# Substitutions in a nanobody against a bS18 acetyltransferase

The target is [ribosomal protein bS18]-alanine N-acetyltransferase from Calditrichota.

Target sequence: MSDRLTTRYMTVEDLDAVMEIERRVFIDPWSRKSYEFEIIENRYSLPLVLEYAGKIVGYAVVWQVYEEFHIASLAIAPEQQGRGWGKYLLETLLKLADNADYALLEVRPSNTRAIRMYEQFGFTRLGVRKRYYQNGEDALVMRKMLRKL

Starting nanobody, numbered sequentially: QVQLVETGGGLVQPGGSLRLSCTASGFGFGFSYMNWVRQAPGKGLEWLSGINPNGDHTSYADSVKGRFTISRDNAKNTLYLQMNSLQPDDTAVYFCARSYVSLENLDDLDDVYWGQGTQVTVSS

The predicted pose of the binder on its target:
């Protein structure tokens, strides 16, 4: 097998692995049914998995809606973090944003590592959505203006 | 392009009720955080309420809490404001607004999309 990182569309058969990572990474994990909706029903959704050596090591959900490329979820398995794979996945996602004017995301203000990565990719801080998370935390909203070349 | 059209305003007596609607098009309404904002004659903008894309998280300014209810119907691309116990001080033009961030302070309006508004007049 190749030792390369690859991305592909997420399928329902991936959800055991996706949910295992989801529950470890997020305080407020999405439900399995939420991921099923993204795969089966949401026509604006692009759910992807990141594979390494035949294993799912990360995933993302992107919504392409009119001018907006919204990174709705992005995760790397905890044991695989610190290897630049979140950066690889984000770069791969942004290449898919050819028809959007900007990319948008929400992030916990306490997630300073993710915020630094997003800033390195040209995201800037717009402000907060108050009490966005279930535990009452605000979400930091970040946006990257995209070039159409 | 983004269009927001408010309807349902009018003249109402003190203590009355009114339901405003905002029909949206040209953007992903079901993916957007939506707000109601008003402007009384000769005054600045006042944020009233916000609602997340799914409709399961709402917030209200203290001035309207308990009297106003925000809701949405994503199948109809429509935002609602149910207004009860209206008083003369509620007289204003009411706007539907799309935002990326909470509007409680209204400090930065560059990224806010507005409708043309609907007039609500509360008069005895």
């Amino acid at each position: 097998m190749s030792d390369r990182l690859t991305t592909r569309y997420m399928t329902v058969e991936d959800l055991d692995a996706v949910m295992e990572i989801e529950r470890r990474v997020f305080i407020d994990p999405w439900s399995r049914k939420s991921y099923e909706f993204e795969i089966i029903e949401n026509r604006y959704s692009l759910p992807l998995v990141l594979e390494y050596a035949g294993k799912i090591v990360g995933y993302a959900v992107v919504w392409q809606v009119y001018e907006e490329f919204h990174i709705a979820s992005l995760a790397i398995a905890p044991e695989q973090q610190g290897r630049g794979w979140g950066k690889y996945l984000l770069e791969t996602l942004l290449k898919l944003a050819d028809n959007a004017d900007y990319a948008l995301l929400e992030v916990r203000p306490s997630n300073t590592r993710a915020i630094r990565m997003y800033e390195q990719f040209g995201f800037t801080r717009l402000g907060v959505r108050k009490r966005y998370y279930q535990n009452g935390e605000d979400a930091l909203v970040m946006r990257k203006m995209l070039r159409k070349l | 392009q983004v269009q927001l059209v408010e309807t349902g305003g009018g003249l109402v007596q003190p203590g009355g009720s009114l339901r405003l609607s905002c029909t949206a098009s040209g953007f992903g309404f079901g993916f957007s955080y939506m707000n109601w904002v008003r402007q009384a004659p000769g005054k600045g903008l006042e944020w009233l309420s916000g609602i997340n894309p799914n409709g399961d998280h709402t917030s209200y300014a203290d001035s309207v809490k308990g009297r106003f209810t925000i809701s949405r119907d994503n199948a109809k691309n429509t935002l609602y404001l149910q207004m009860n116990s209206l008083q003369p001080d509620d007289t204003a033009v009411y706007f539907c607004a799309r935002s990326y961030v909470s509007l409680e302070n209204l400090d930065d309006l560059d990224d806010v999309y507005w409708g043309q508004g609907t007039q609500v007049t509360v008069s005895s």

All structures and binding outcomes here are predicted from modeled complexes, not measured.

## Trial 1: Phe27 to Val, Tyr100 to Glu

Binder Phe27, in CDR1, grazes target Tyr66. Binder Tyr100, in CDR3, packs against target Tyr102, Leu104 and Leu126, hydrogen-bonding to Tyr102 and, through its backbone, Arg129. According to the prediction, the variant binds worse than its parent, the starting design. No reliable pose emerges, though glutamate plausibly suits this hydrophobic patch poorly.

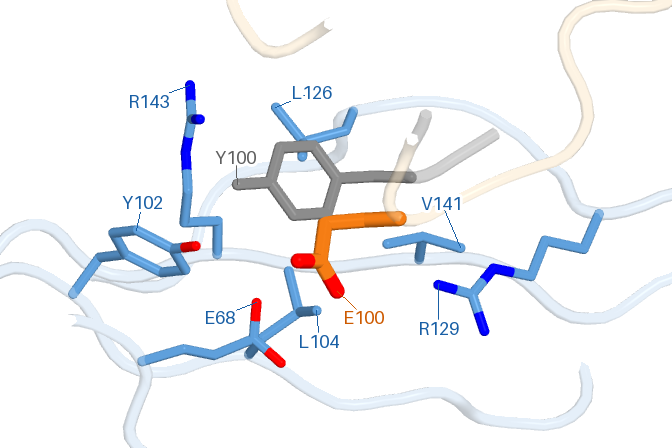
Tyr100 to Glu on the parent's pose, old side chain gray and new orange, with target residues including Tyr102 and Leu104 in blue. Dashes in these pictures mark polar contacts in a single prediction; a bond that most other predictions lack is treated as absent in the text.

## Trial 2: Tyr100 to Phe, Val101 to Phe

Beside Tyr100 and its hydrophobic patch, binder Val101 rests on target Leu126, Gly127, Val128 and Val141. The pair of substitutions makes predicted binding weaker. The complex cannot be modeled confidently, leaving the cause open.

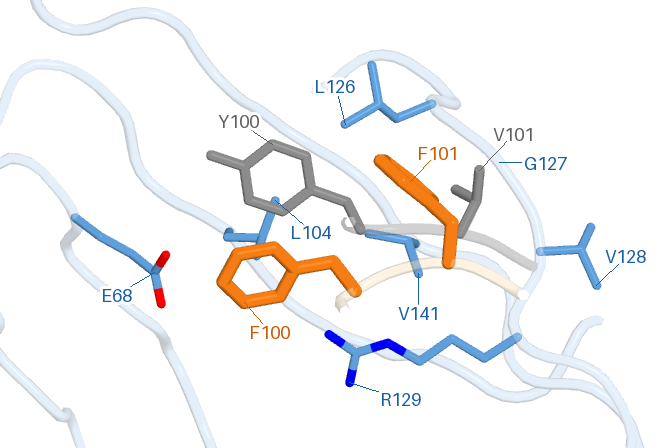
Tyr100 to Phe and Val101 to Phe, with target Leu104, Leu126 and Val141.

## Trial 3: Tyr100 to Phe

This substitution removes only the hydroxyl that bonds to target Tyr102. Predicted affinity goes up sharply, and the variant becomes the parent. Phe100 keeps the packing and backbone bond, although binder His57 loses its hydrogen bond to the target's Arg131 backbone. Burying the hydroxyl may cost more than its bond repays. The comparison also implicates Phe101 in trial 2.

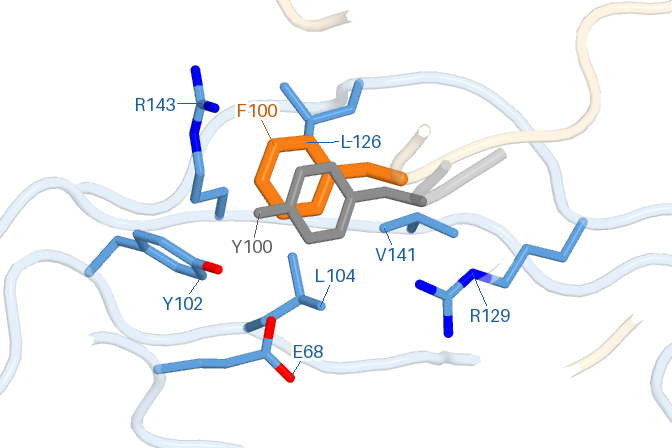
Tyr100 to Phe, with target Tyr102, Leu104 and Leu126.

## Trial 4: Phe31 to Ile, Glu104 to Gln

Phe31 in CDR1 lies against target Tyr44, Trp63 and Val65, while Glu104 in CDR3 brushes target Lys130. The computed binding call is a large loss. Ile31 contacts target Val65 and Glu68 but neither aromatic ring, and Gln104 remains peripheral. Lost aromatic packing is the likelier cause, though neither substitution is isolated.

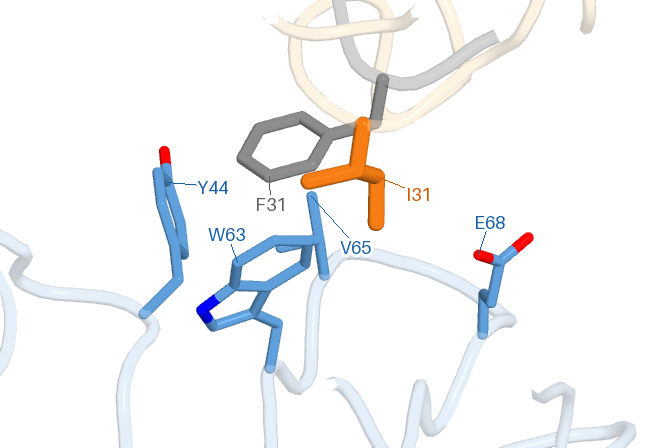
Phe31 to Ile, with target Tyr44, Trp63, Val65 and Glu68.

## Trial 5: Tyr33 to Asp, Asp108 to Asn

Tyr33 in CDR1 leans on target Arg129 and Tyr132, and Asp108 in CDR3 skims target Leu126. So edited, the binder is expected to bind more strongly, and both substitutions carry forward. Asp33 forms a salt bridge with target Arg129, and Asn108 stays marginal. Binder Glu104 gains bridges to target Lys130 and Arg131, while Phe100 loses its backbone bond. Charge complementarity with this basic stretch may explain the pair's gain.

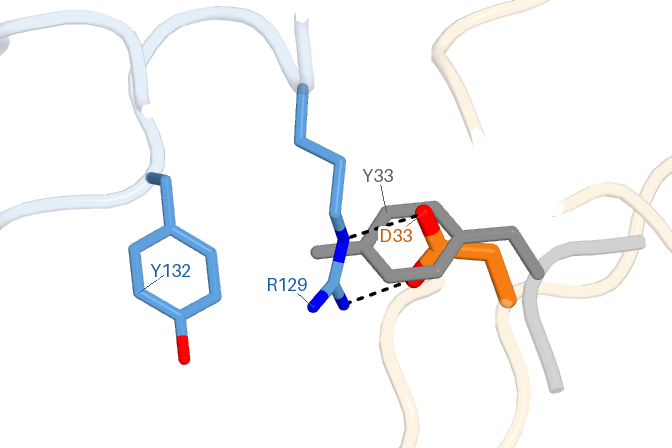
Tyr33 to Asp, with target Arg129 and Tyr132.

## Trial 6: Glu104 to Ala

Binder Glu104 now pairs with target Lys130 and Arg131. The alanine variant is predicted to bind worse than the parent. Short and uncharged, Ala104 makes no lasting contact, suggesting that the salt bridges contribute.

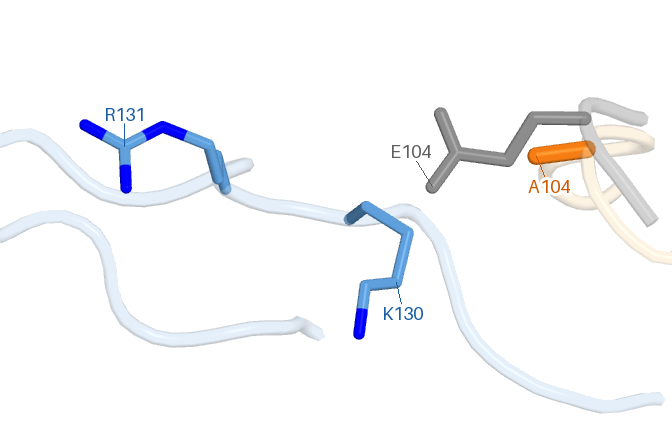
Glu104 to Ala, with target Lys130 and Arg131.

## Trial 7: Gly26 to Ala, Phe27 to Arg

Both CDR1 residues lightly touch target Tyr66 and Glu67. The substitutions make modeled binding much weaker. Ala26 has no steady contact, Arg27 only grazes target Glu67, and binder Arg98 loses its bridge to that glutamate. A reshaped loop or a competing positive charge could be responsible.

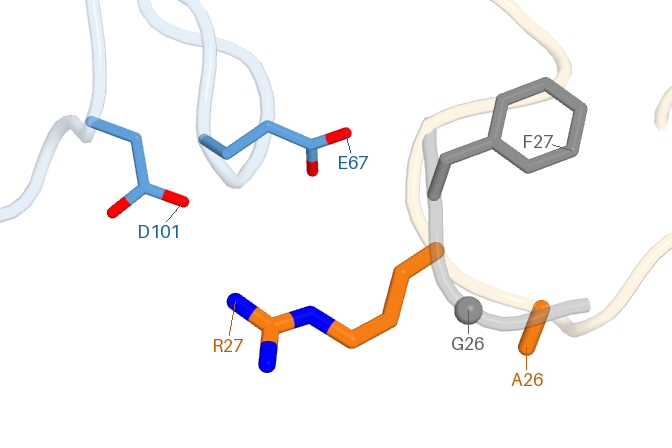
Gly26 to Ala and Phe27 to Arg, the parent overlaid on the new pose, with target Glu67 and Asp101.

## Trial 8: His57 to Asn, Phe100 to Leu

His57 in CDR2 lacks a stable partner, while binder Phe100 covers target Tyr102, Leu104 and Leu126. Predicted affinity goes up, and this variant becomes the parent. Asn57 hydrogen-bonds to the target's Arg131 backbone and Leu100 holds the same patch, though binder Glu104 loses its bridge to target Lys130. Either substitution may supply the gain, but the patch apparently needs no aromatic ring.

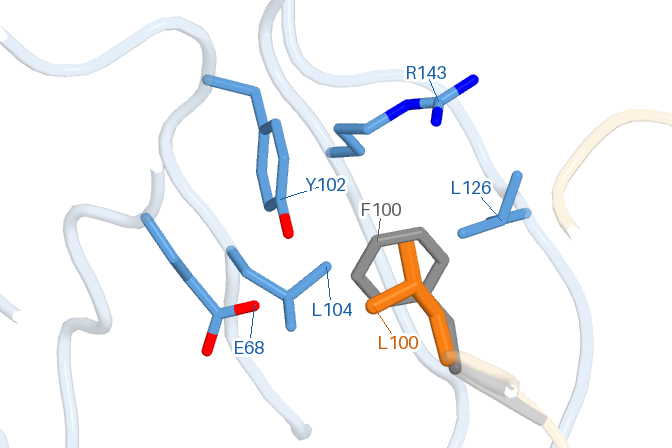
Phe100 to Leu, with target Tyr102, Leu104 and Leu126.

## Trial 9: Ser102 to Tyr, Asn105 to Asp

In CDR3, Ser102 bonds backbone to backbone with target Val128, touches target Lys130 and hydrogen-bonds to its backbone. Binder Asn105 has no steady contact. The predicted binding call is a large loss. Tyr102 keeps the Val128 bond and packs against both target residues but loses the Lys130 bond, while Asp105 stays unengaged. This points tentatively to the serine's replacement.

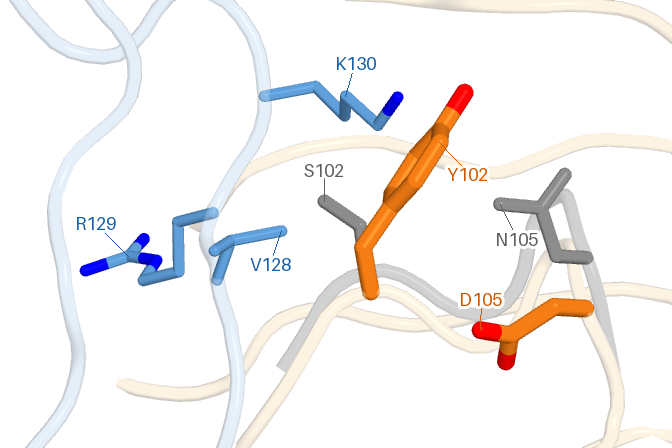
Ser102 to Tyr and Asn105 to Asp, with target Val128, Arg129 and Lys130.

## Trial 10: Phe27 to Gly

Binder Phe27 only brushes target Tyr66 and Glu67. With glycine here, the binder is expected to bind less strongly. Gly27 still grazes Tyr66, so contacts explain little. The ring may instead help shape CDR1.

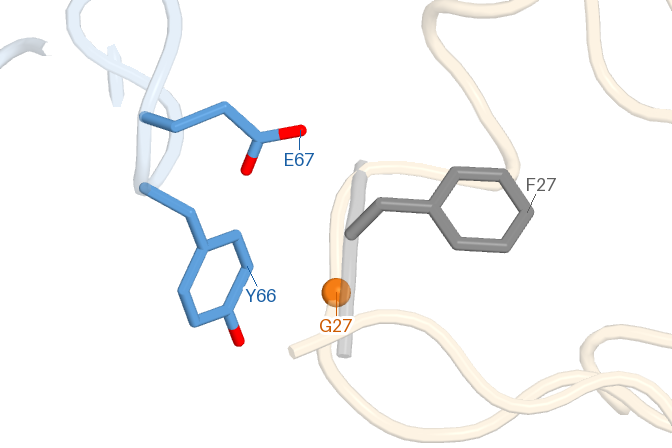
Phe27 to Gly, with target Tyr66 and Glu67.

## Trial 11: Asn57 to His, Glu104 to Asp

Both binder residues engage target Arg131, Asn57 at its backbone and Glu104 at its charged group. According to the prediction, the variant binds worse than the parent. His57 merely rests against Arg131, and the shorter Asp104 bridges to target Lys130 instead. Losing both polar links to the arginine probably matters, in unknown shares.

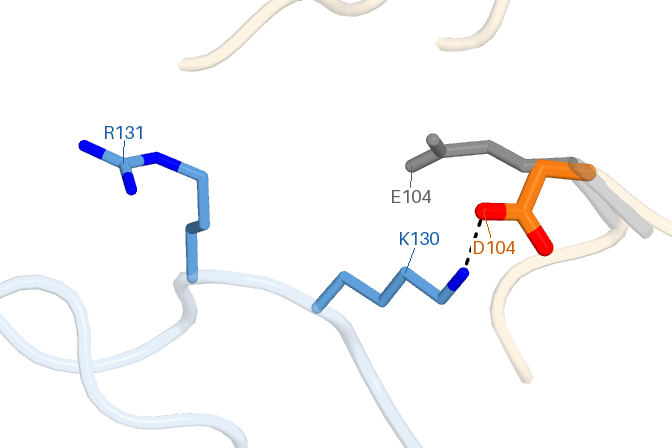
Glu104 to Asp, with target Lys130 and Arg131.

## Trial 12: Ser102 to Tyr

Binder Ser102 bonds to the backbone of target Val128 and Lys130. Tyrosine alone makes predicted binding much weaker, enough to account for trial 9. Tyr102 again lacks the Lys130 bond, and although binder Asn57 gains one there, Glu104 loses its bridge to target Arg131. Ring packing seems a poor exchange for a small, closely placed hydroxyl.

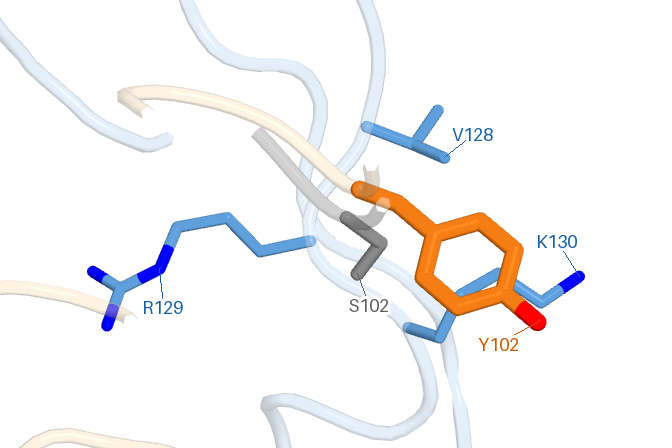
Ser102 to Tyr, with target Val128, Arg129 and Lys130.

## Trial 13: Gly28 to Leu, Val101 to Tyr

Gly28 in CDR1 skims target Val65 and Tyr66, and binder Val101 sits on target Leu126, Gly127 and Val141. Predicted affinity goes down. Leu28 packs against target Tyr44, Trp63 and Val65, while binder Phe31 leaves Tyr44 and Val65. Tyr101 trades target Val141 for Val128, and binder Arg98 loses target Glu67. New links from Phe31's backbone to target Arg129 and from Glu104 to target Lys130 apparently cannot offset the disturbance, which either bulky residue might cause.

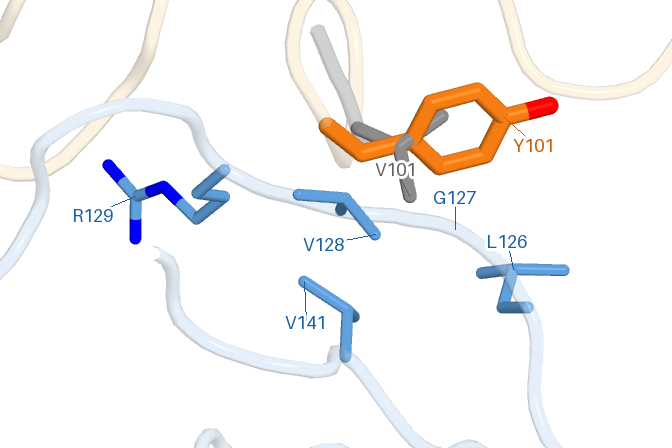
Val101 to Tyr, with target Leu126, Gly127, Val128 and Val141.

## Trial 14: Ser102 to Trp

Tryptophan replaces the binder serine that holds target Val128 and Lys130. The computed binding call is a large loss. Trp102 makes no stable contact and binder Glu104 loses its bridge to target Arg131, although Leu100 now reaches target Arg143. The indole is probably too large to lie along the target's backbone.

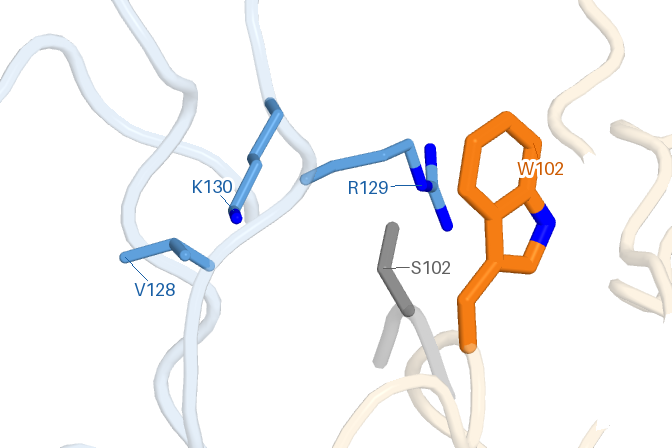
Ser102 to Trp, with target Val128, Arg129 and Lys130.

## Trial 15: Phe27 to Tyr, Arg98 to Trp

Binder Phe27 grazes target Tyr66 and Glu67. Arg98 in CDR3 bridges target Glu67 and Glu68 and hydrogen-bonds to target Tyr102. With these substitutions, the binder is expected to bind far less strongly. Tyr27 packs more closely, but Trp98 keeps none of the arginine's contacts. Leaving two target acids without their partner is the likely cost.

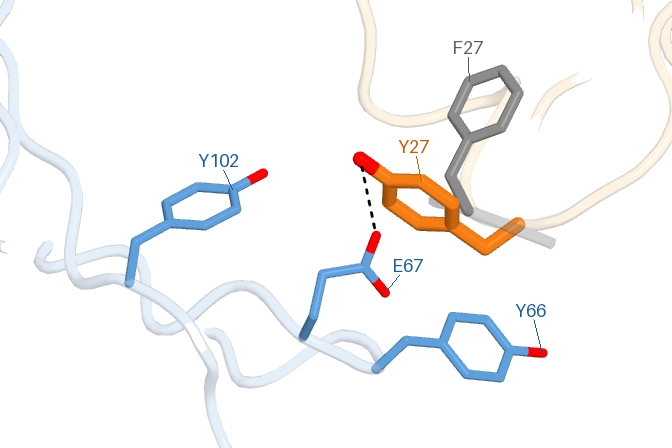
Phe27 to Tyr, with target Tyr66, Glu67 and Tyr102.

## Trial 16: Asp33 to Ser, Ser102 to Tyr

Binder Asp33 pairs with target Arg129, and Ser102 bonds to the target residues on either side. The variant is predicted to bind far worse than the parent. No dependable pose results, and since Tyr102 alone is damaging, the effect of Ser33 is unknown.

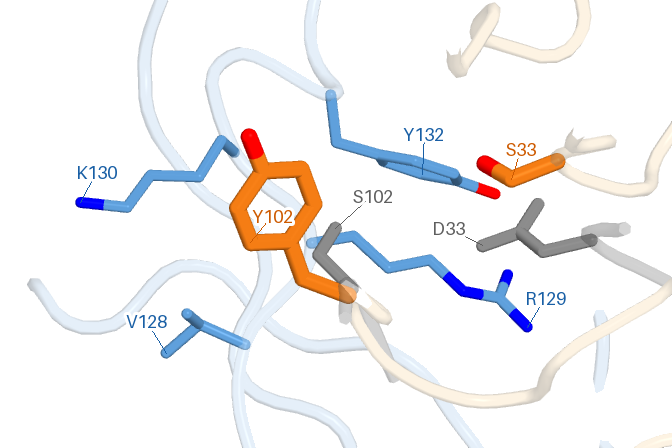
Asp33 to Ser and Ser102 to Tyr, with target Arg129, Lys130 and Tyr132.

## Trial 17: Gly26 to Phe

Binder Gly26 just reaches target Tyr66. The substitution leaves predicted binding about the same, and the parent is retained. Phe26 touches Tyr66 just as lightly, suggesting room for bulk but little to grip.

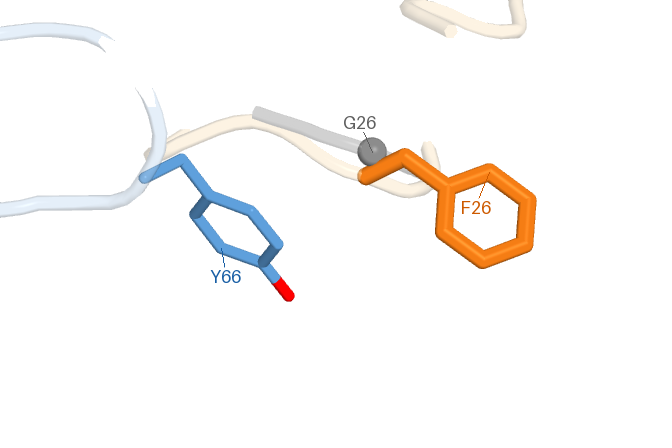
Gly26 to Phe, with target Tyr66.

## Trial 18: Val101 to Phe, Ser102 to Phe

Binder Val101 contacts target Leu126, Gly127 and Val141, beside Ser102's bonds to target Val128 and Lys130. Predicted affinity goes down steeply. Phe101 loses Val141, Phe102 has no steady contact, and Glu104 loses its bridge to target Arg131, though Leu100 gains a backbone bond to target Arg129. Crowding is again the probable reason.

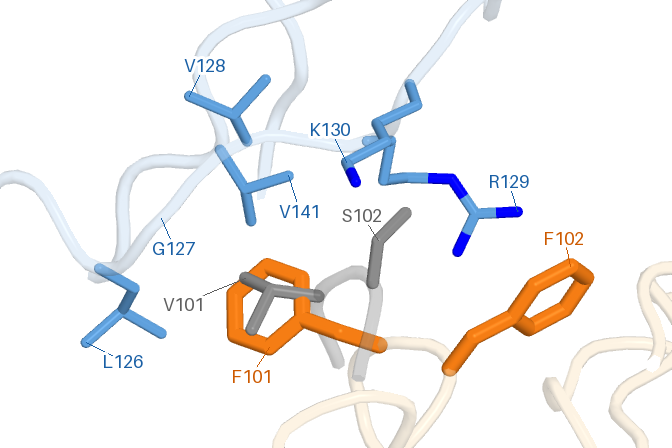
Val101 to Phe and Ser102 to Phe, with target Leu126, Val128, Lys130 and Val141.

## The resulting design

The best design is the trial 8 variant, carrying Tyr33 to Asp, His57 to Asn, Tyr100 to Leu and Asp108 to Asn. It is predicted to bind far better than the start, through a confidently modeled interface.

Final sequence: QVQLVETGGGLVQPGGSLRLSCTASGFGFGFSDMNWVRQAPGKGLEWLSGINPNGDNTSYADSVKGRFTISRDNAKNTLYLQMNSLQPDDTAVYFCARSLVSLENLDNLDDVYWGQGTQVTVSS

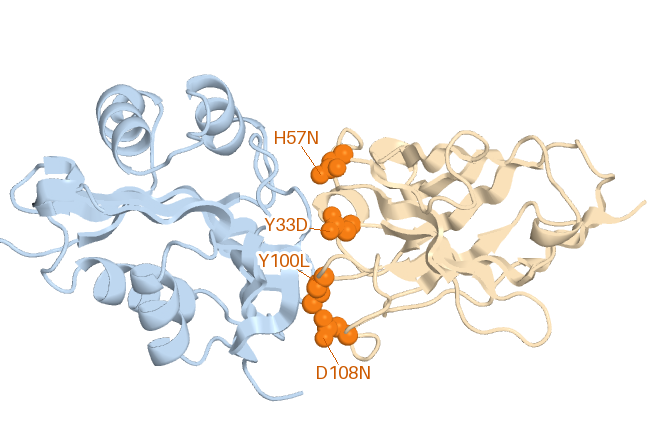
The final complex, target pale blue and binder pale orange, with substituted side chains as orange spheres.

## What the target wants

The predictions favor nonpolar side chains on three target patches: aromatic Phe31 against Tyr44, Trp63 and Val65, leucine or phenylalanine at binder position 100 against Tyr102, Leu104 and Leu126, and compact Val101 against Leu126, Gly127 and Val141.

They also favor opposite charges around those patches, with binder Arg98 facing target Glu67 and Glu68, and binder Asp33, Glu104 and the untested Asp111 facing target Arg129, Arg131 and Arg143, respectively. Small polar binder residues hydrogen-bond to the target's backbone: Ser102 at Val128 and Lys130, Asn57 at Arg131 and, in the final model, Asn108 at Leu126.

In the binder, the clearest thing to avoid is an aromatic residue at position 102. Trimming away the Phe27 or Glu104 side chain also lowers predicted affinity, and paired substitutions caution against enlarging Val101 or replacing Phe31 or Arg98.